The starting design is a 126-residue nanobody (VHH), and its target is the ubiquinol-cytochrome C chaperone of a Rhodospirillaceae bacterium, possibly just one domain of that protein. At the outset, the nanobody has no reliably predicted position on the target. All structures and binding effects described here are computed, and none comes from an experiment.

Target sequence: MTLLDRFSTIFDKDRRRNRASAGALYACIVAAARHEHFYRVRGVPDTLDGRFELLALHVVLVCRRLAAEGPAGAAAGQHLFDVMIEDLDMNLRELGVNDPSLGRRVKEMARAFYGRCGAYAAALDGGDRPALEGAVARNLYGTLDPAPANVTWAADYIEAVAGALDRLSLPAVAAADIRFPEPGS

Starting nanobody: QVQLQESGGGLVQAGGSLTLSCAVSGLTDSDDAVGWFRQAPGKEREFVAAIRLGSGTTYYTDSVKGRFTISRDNAKNTVFLQMNSLKPEDTAVYYCAAREFAFGNGLYYENEYDYWGQGTQVTVSS

The two are predicted to dock like this:
Amino acid sequence: MTLLDRFSTIFDKDRRRNRASAGALYACIVAAARHEHFYRVRGVPDTLDGRFELLALHVVLVCRRLAAEGPAGAAAGQHLFDVMIEDLDMNLRELGVNDPSLGRRVKEMARAFYGRCGAYAAALDGGDRPALEGAVARNLYGTLDPAPANVTWAADYIEAVAGALDRLSLPAVAAADIRFPEPGS
Amino acid sequence: QVQLQESGGGLVQAGGSLTLSCAVSGLTDSDDAVGWFRQAPGKEREFVAAIRLGSGTTYYTDSVKGRFTISRDNAKNTVFLQMNSLKPEDTAVYYCAAREFAFGNGLYYENEYDYWGQGTQVTVSS
Repeated sequence: MTLLDRFSTIFDKDRRRNRASAGALYACIVAAARHEHFYRVRGVPDTLDGRFELLALHVVLVCRRLAAEGPAGAAAGQHLFDVMIEDLDMNLRELGVNDPSLGRRVKEMARAFYGRCGAYAAALDGGDRPALEGAVARNLYGTLDPAPANVTWAADYIEAVAGALDRLSLPAVAAADIRFPEPGS
Repeated sequence: QVQLQESGGGLVQAGGSLTLSCAVSGLTDSDDAVGWFRQAPGKEREFVAAIRLGSGTTYYTDSVKGRFTISRDNAKNTVFLQMNSLKPEDTAVYYCAAREFAFGNGLYYENEYDYWGQGTQVTVSS
């Protein structure tokens, strides 16, 4: 076994460990985004699209928090994004989406996610509550014409999640030591 | 190659009706979406309505809900925008747009549409 083989093994172990850490973080986010309260009480559609929108929202908030920690945080956010894309790709394959269009479909899902990044992050960074509520109405509810109280509630939830994430250290976020605010309180 | 062509624009009196057509070529029927946008003089282009070609799910901006209906023909070559109870503020150039594989509720955002028609003028007189 050469020194290059040893270095190669070390780099593979670090990559696998980083991937496993991002996987745990993603599982934590999925559990939060799947909370029954969003669907049953707040009227987010329990459809593929509504599930995507809640997932994307939570991933955006976590990635935004990670990016605030500089290059190490940005790298952690990239690993989280990669795990999300792999999960979405796997789901498409399980639904029987075949090879010629799969790369295009994954690319379009990534573009949709980046659109949510722009919408939510810009509103939060600017302190623009009307813009945040507009993004909520369009992205979470789509065609449902939600009661204004649900839009207000969801915007309050987003700000509470962002605030809770701001109080966490980078190691705590990366270790999936996150307590998302309970939606039903 | 995806191509879109609008037709059916014109002059109509307030309270009247008009049907716009978008002839679509090069799209599959499954997960693609077609939308209508409009641009009034001196204003930015804004979302009007969209339809998912596979599921038939429809999306509308608030100002047209109940007045406009988006639909497609069974041959899947044409998307229609039926505009009823037209108002002078509906005056605009109307654009058909298309996106391959629509995911999530984000059909409201013009930057997610890759293909655009040339536009058709709708003028609503008082």

Residues are numbered sequentially along each chain, with no antibody numbering scheme. Each mutant makes one replacement in the binder and is compared with the template, meaning the best design up to that point.

Carrying D to N at position 31, the modelled complex appears less stable than the template. This CDR1 replacement swaps a negative charge for a neutral amide of similar size. Neither version has a dependable pose, so no particular contact can account for the difference.

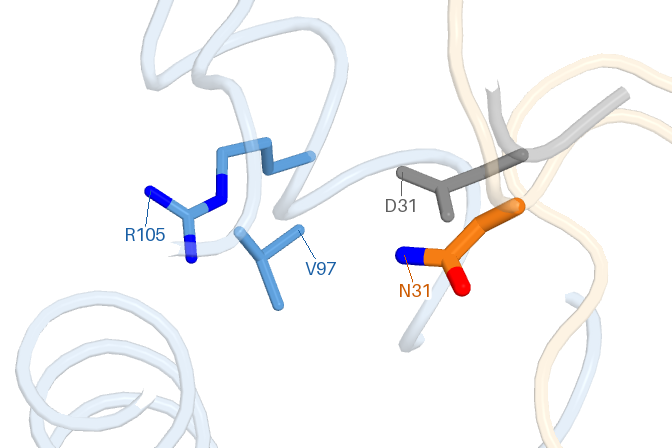
D to N at binder position 31 near target V97 and R105, with the old side chain in gray, the new one in orange and target residues in blue. Each close-up shows one of several predicted models, with close polar atoms joined by dashes; the discussion ignores those that don't recur across predictions.

Predicted affinity for the mutant with G to K at position 104 goes down. A long, positive side chain now occupies a CDR3 position that had none, which may crowd the loop or restrict its shape. The binder's placement stays uncertain, so contacts cannot confirm either idea.

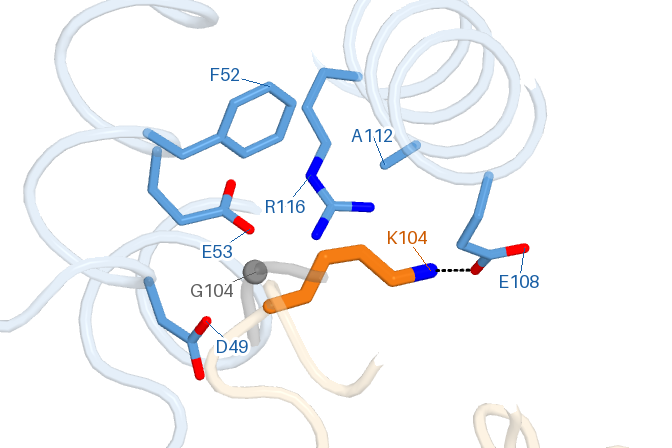
G to K at binder position 104, shown with target D49, F52, E53 and R116.

With N to I at position 111, the predicted association with the target seems to improve. The binder now settles into a defined pose, in which I111 of CDR3 only grazes target R111 and G115. Such light contact hardly explains the gain, though a branched, nonpolar side chain may help organize the loop. I111 is kept, and this mutant becomes the template.

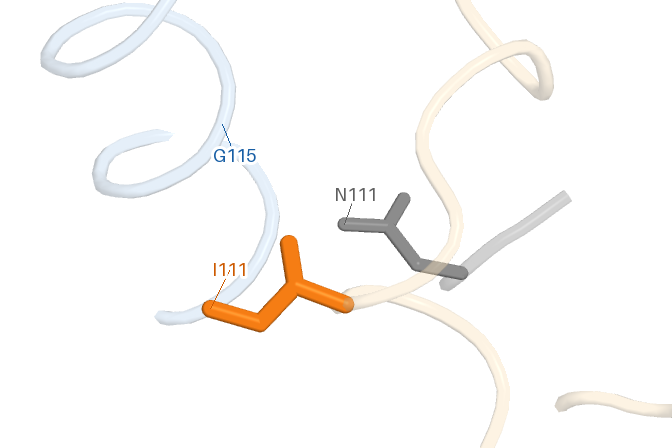
N to I at binder position 111, shown with target G115.

Once F to D at position 101 is in the sequence, affinity is expected to be lower. In the template, this CDR3 phenylalanine lies against target S101, R104, R105 and E108, all in a helical stretch. Aspartate might pair with the arginines, but the mutant has no reliable pose. The patch seems to prefer a broad ring resting on its long side chains.

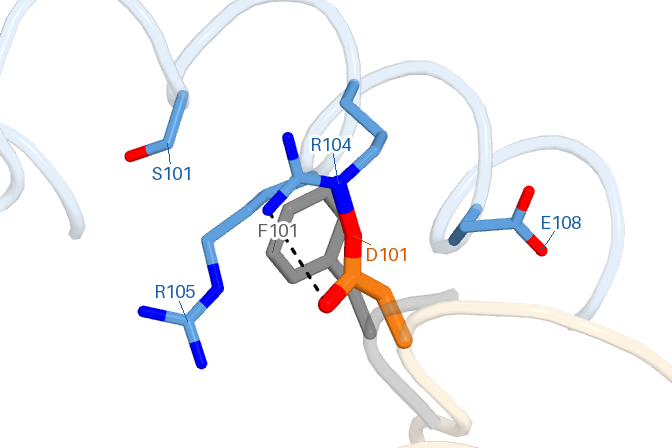
F to D at binder position 101, shown with target S101, R104, R105 and E108.

In the mutant with E to D at position 112, the computed interaction is greatly weakened. Binder E112, in CDR3, rests against target R111 and A112 and forms a salt bridge with target R116. Aspartate has the same charge but is one carbon shorter, and with it the pose becomes uncertain. Reach therefore seems to matter here.

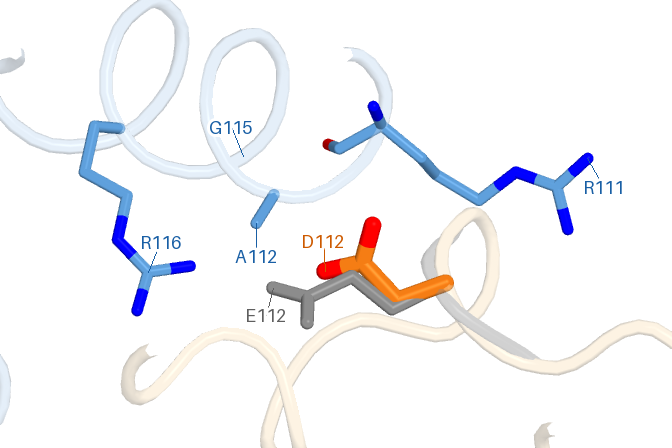
E to D at binder position 112, with the mutant laid onto the earlier design's pose beside target R111, A112, G115 and R116.

With R to L at position 99 in place, predicted binding is much stronger than for the template. The CDR3 arginine forms a salt bridge with target E108, whereas leucine packs against that residue. Binder N105 gains contact with target D49 and leaves target G142, while binder F101 loses touch with target E108 and binder E112 moves close to its like charge.

Giving up a salt bridge can pay, because exposed charge pairs compete with water. A compact nonpolar side chain may also seat the loop better. The new template carries L99 and I111.

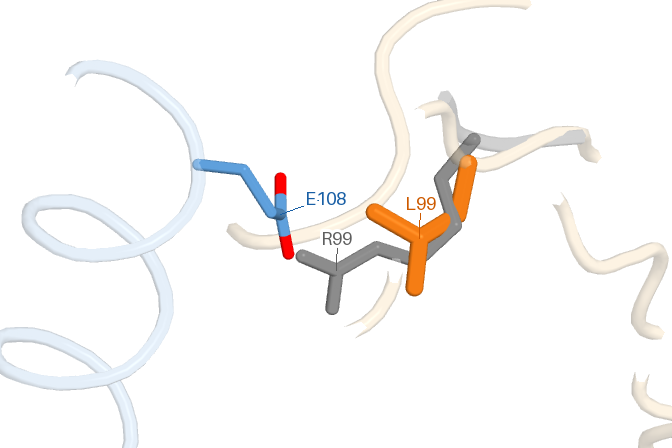
R to L at binder position 99, shown with target E108.

Carrying F to A at position 101, the modelled complex appears less stable than the template. Alanine still touches target R104 and R105, as the ring does, but offers far less surface. Binder I111 also loses its contact with target Y114. New salt bridges, from binder D29 to target R104 and from binder D114 to target K107, do not make up the difference. As with aspartate, the missing ring is the likely cause.

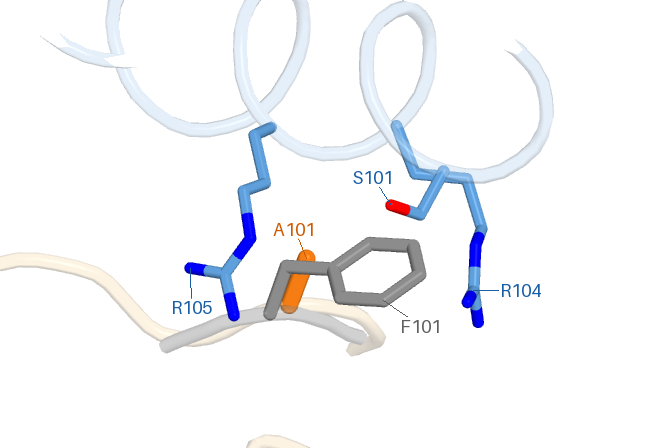
F to A at binder position 101, shown with target S101, R104 and R105.

Predicted affinity for the mutant with Y to V at position 108 goes down sharply. Both the CDR3 tyrosine and the valine lie against target R138, and binder T57 gains a contact with target T143. The contacts alone do not explain so large a drop. One possibility is that a flat aromatic ring covers an arginine much better than a short, branched side chain can.

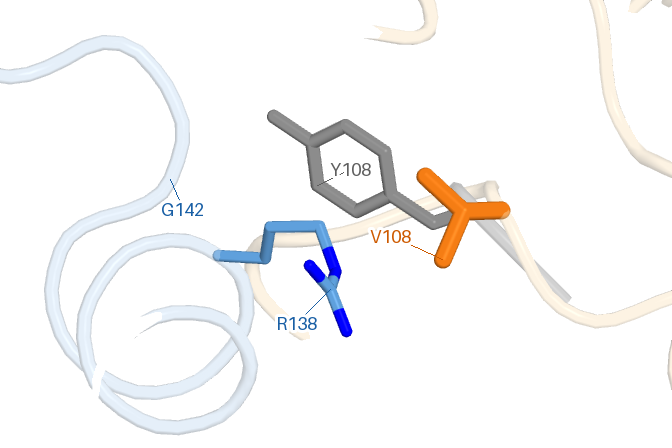
Y to V at binder position 108, shown with target R138 and G142.

With G to H at position 104, the predicted association seems to deteriorate severely. In the template, the backbone of binder G104 makes a hydrogen bond to target D49. With histidine, the binder can no longer be placed with confidence. A backbone that comes this close to the target probably leaves little room for a ring.

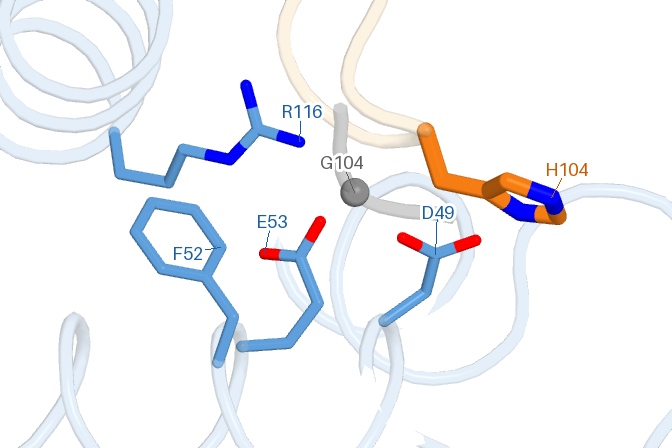
G to H at binder position 104, with the mutant laid onto the earlier design's pose beside target D49, F52, E53 and R116.

Once Y to E at position 109 is in the sequence, affinity is expected to be much lower. This CDR3 tyrosine spans target G115, R116, A119 and N139 and hydrogen bonds to N139. Glutamate keeps a bond to N139 and adds a salt bridge with target R138, but gives up the packing. Binder F103 and I111 also lose contact with target L48 and Y114, respectively, although binder F101 regains target E108. The small target residues G115 and A119 probably leave a surface that a ring covers better than a carboxylate.

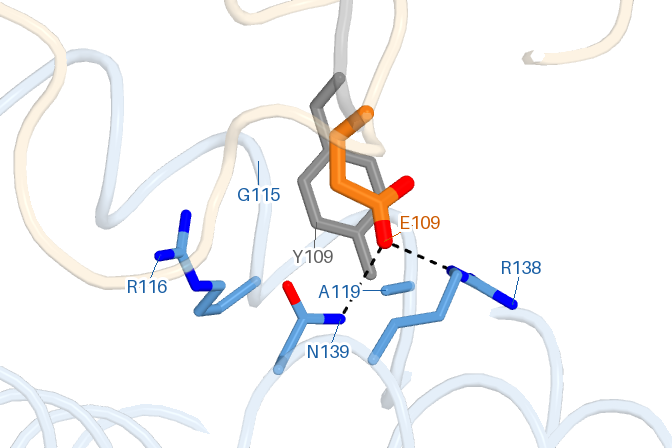
Y to E at binder position 109, shown with target G115, R116, A119, R138 and N139.

In the mutant with Y to D at position 108, the computed interaction is much weaker. The tyrosine's neighbor, target R138, is positive, so an acid looks like a reasonable partner, yet no dependable pose remains. Together with the valine result, this suggests that the position needs the size and flat face of the ring.

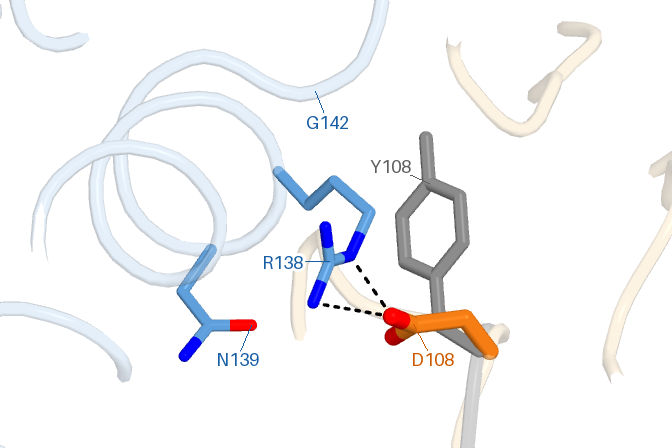
Y to D at binder position 108, shown with target R138, N139 and G142.

With G to S at position 104 in place, predicted binding is weaker than for the template. Where glycine bonds to target D49 through its own backbone, serine touches target D49 and F52 and hydrogen bonds to the D49 backbone and to target E53. The neighboring binder residue, N105, loses its packing against target D49 and E53, and its bond to the target backbone shifts from L140 to R138. Even a small side chain seems to gain its contacts at the expense of its neighbor.

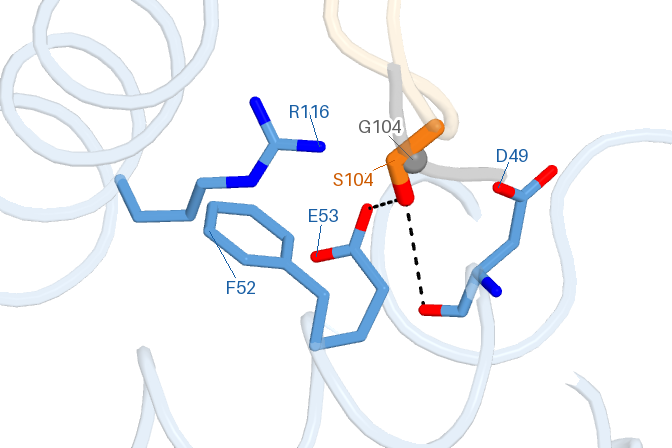
G to S at binder position 104, shown with target D49, F52, E53 and R116.

Carrying L to P at position 107, the modelled complex appears more stable than the template. Neither residue keeps steady contact with the target. Elsewhere in CDR3, binder F101 regains contact with target E108, and binder Y109 adds a hydrogen bond to target R138. Proline restricts the backbone, so it may hold the loop in a shape that suits these contacts. P107 joins L99 and I111 in the template.

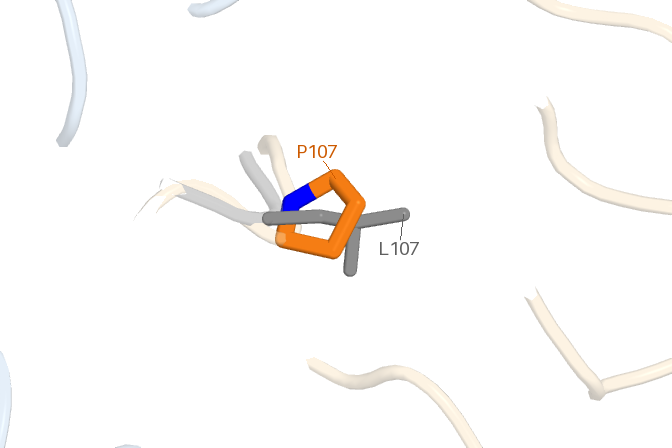
L to P at binder position 107, with no target residue close enough to be drawn.

Predicted affinity for the mutant with G to D at position 104 falls steeply. The backbone hydrogen bond to target D49 survives, but the new carboxylate presses against that same acidic residue. Binder R52 loses its salt bridge to target D49, and binder N105 loses its hold on target D49 and E53. Binder E100 and F103 gain contacts, without compensating. Charge repulsion probably adds to a more general problem, since positive, neutral and negative side chains have all fared worse than glycine.

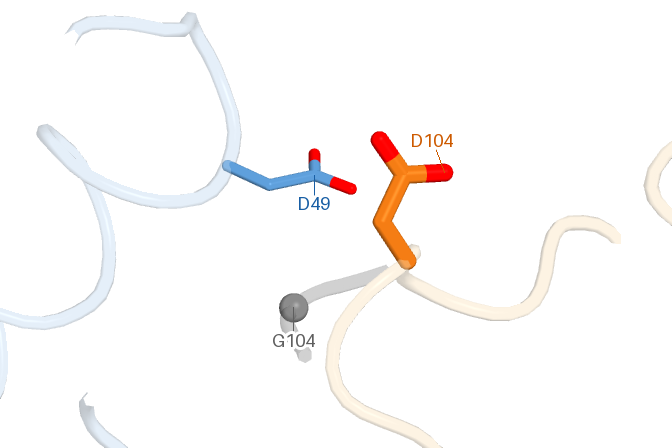
G to D at binder position 104, with the old binder laid onto the new pose beside target D49.

With R to H at position 52, the predicted association seems to hold at about the template's level. The CDR2 arginine forms a salt bridge with target D49, while the shorter histidine makes no lasting contact. That bridge apparently contributes little on balance. The template is unchanged and keeps R52.

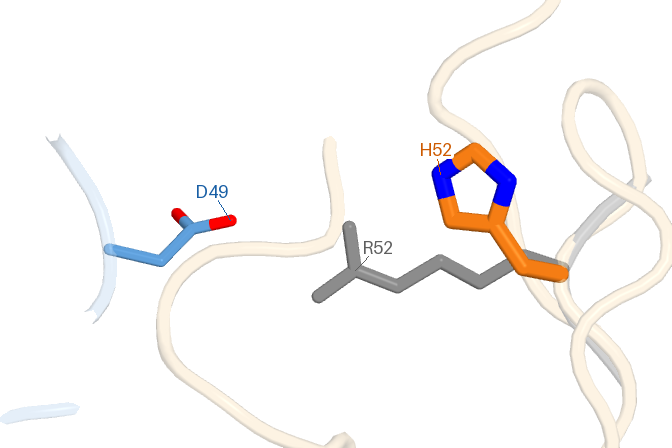
R to H at binder position 52, shown with target D49.

Once Y to W at position 109 is in the sequence, affinity is expected to be far lower. Tryptophan still covers target G115, A119 and N139 and bonds to N139. However, it leaves target R116 and touches target R138 without the tyrosine's hydrogen bond.

The surrounding loop rearranges too. Binder G106 loses its backbone bond to target R116, binder Y108 leaves target R138, and binder N105 leaves target D49, while binder N105 and P107 find other contacts. Given the glutamate result as well, the site seems to require the particular size and hydroxyl group of tyrosine.

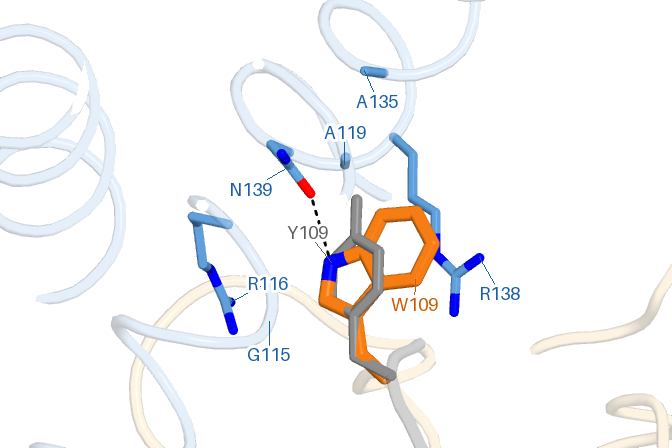
Y to W at binder position 109, shown with target G115, R116, A119, A135, R138 and N139.

In the mutant with E to N at position 112, the computed interaction is drastically weakened. The template's glutamate lies against target A112 and pairs with target R116. Asparagine is shorter and neutral, and the pose again becomes uncertain. Aspartate also does poorly despite keeping the charge, so length is the likely shared problem, and the value of the charge alone is untested.

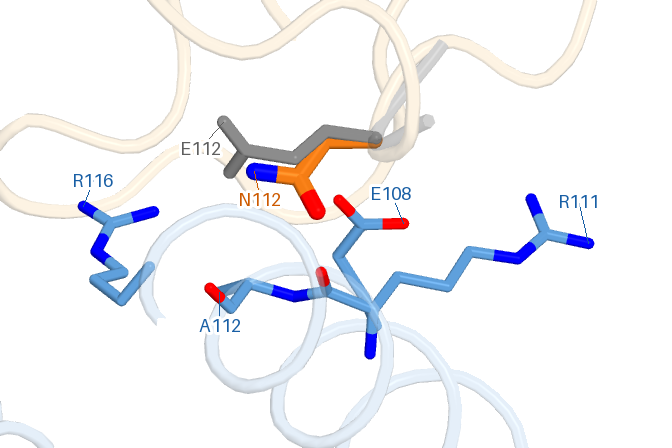
E to N at binder position 112, shown with the mutant laid onto the earlier design's pose beside target E108, R111, A112 and R116.

The best design overall carries N to I at position 111, R to L at position 99 and L to P at position 107. It is predicted to bind far better than the starting nanobody, and its interface is modelled with confidence.

Final nanobody: QVQLQESGGGLVQAGGSLTLSCAVSGLTDSDDAVGWFRQAPGKEREFVAAIRLGSGTTYYTDSVKGRFTISRDNAKNTVFLQMNSLKPEDTAVYYCAALEFAFGNGPYYEIEYDYWGQGTQVTVSS

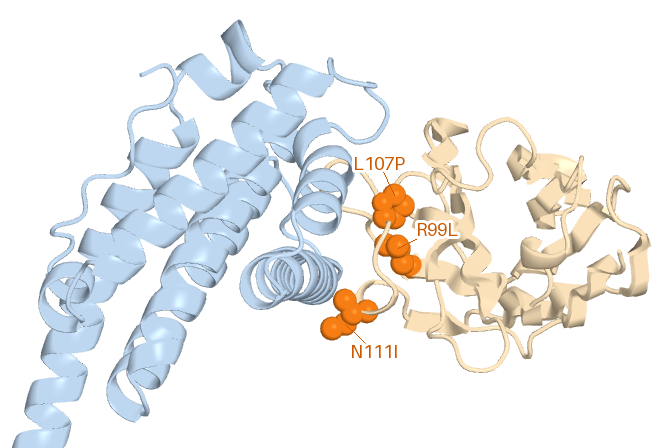
The whole final complex, with the target in pale blue, the binder in pale orange and the side chains that differ from the start as orange spheres.

On this largely helical, arginine-rich surface, the predictions favor a binder whose CDR3 carries the interface and lays aromatic rings against the target. Binder F101 covers target S101, R104, R105 and E108, and binder Y108 rests on target R138. Binder Y109 spans target G115, R116 and A119 and hydrogen bonds to target R138 and N139. Binder F103 adds a ring against target R105, E108 and M109, although no mutant tests it.

The predictions also favor glycine at binder position 104, whose backbone bonds to target D49 while binder N105 reaches target E53, N139 and L140. Position 112 does best with glutamate, which is long enough to pair with target R116. Nonpolar residues suit the supporting positions: leucine at 99 against target E108, isoleucine at 111 against target Y114, and proline at 107, which probably shapes the loop. Outside CDR3, binder D31 pairs with target R105 and binder Y59 touches target T143, while the salt bridge from binder R52 appears dispensable.

The changes to avoid, according to the predictions, are adding a side chain at binder position 104, shortening the one at 112, shrinking the rings at 101, 108 or 109, and enlarging the one at 109. Although the target offers many arginines, trading one of these rings for an acid lowers predicted binding in every case tried.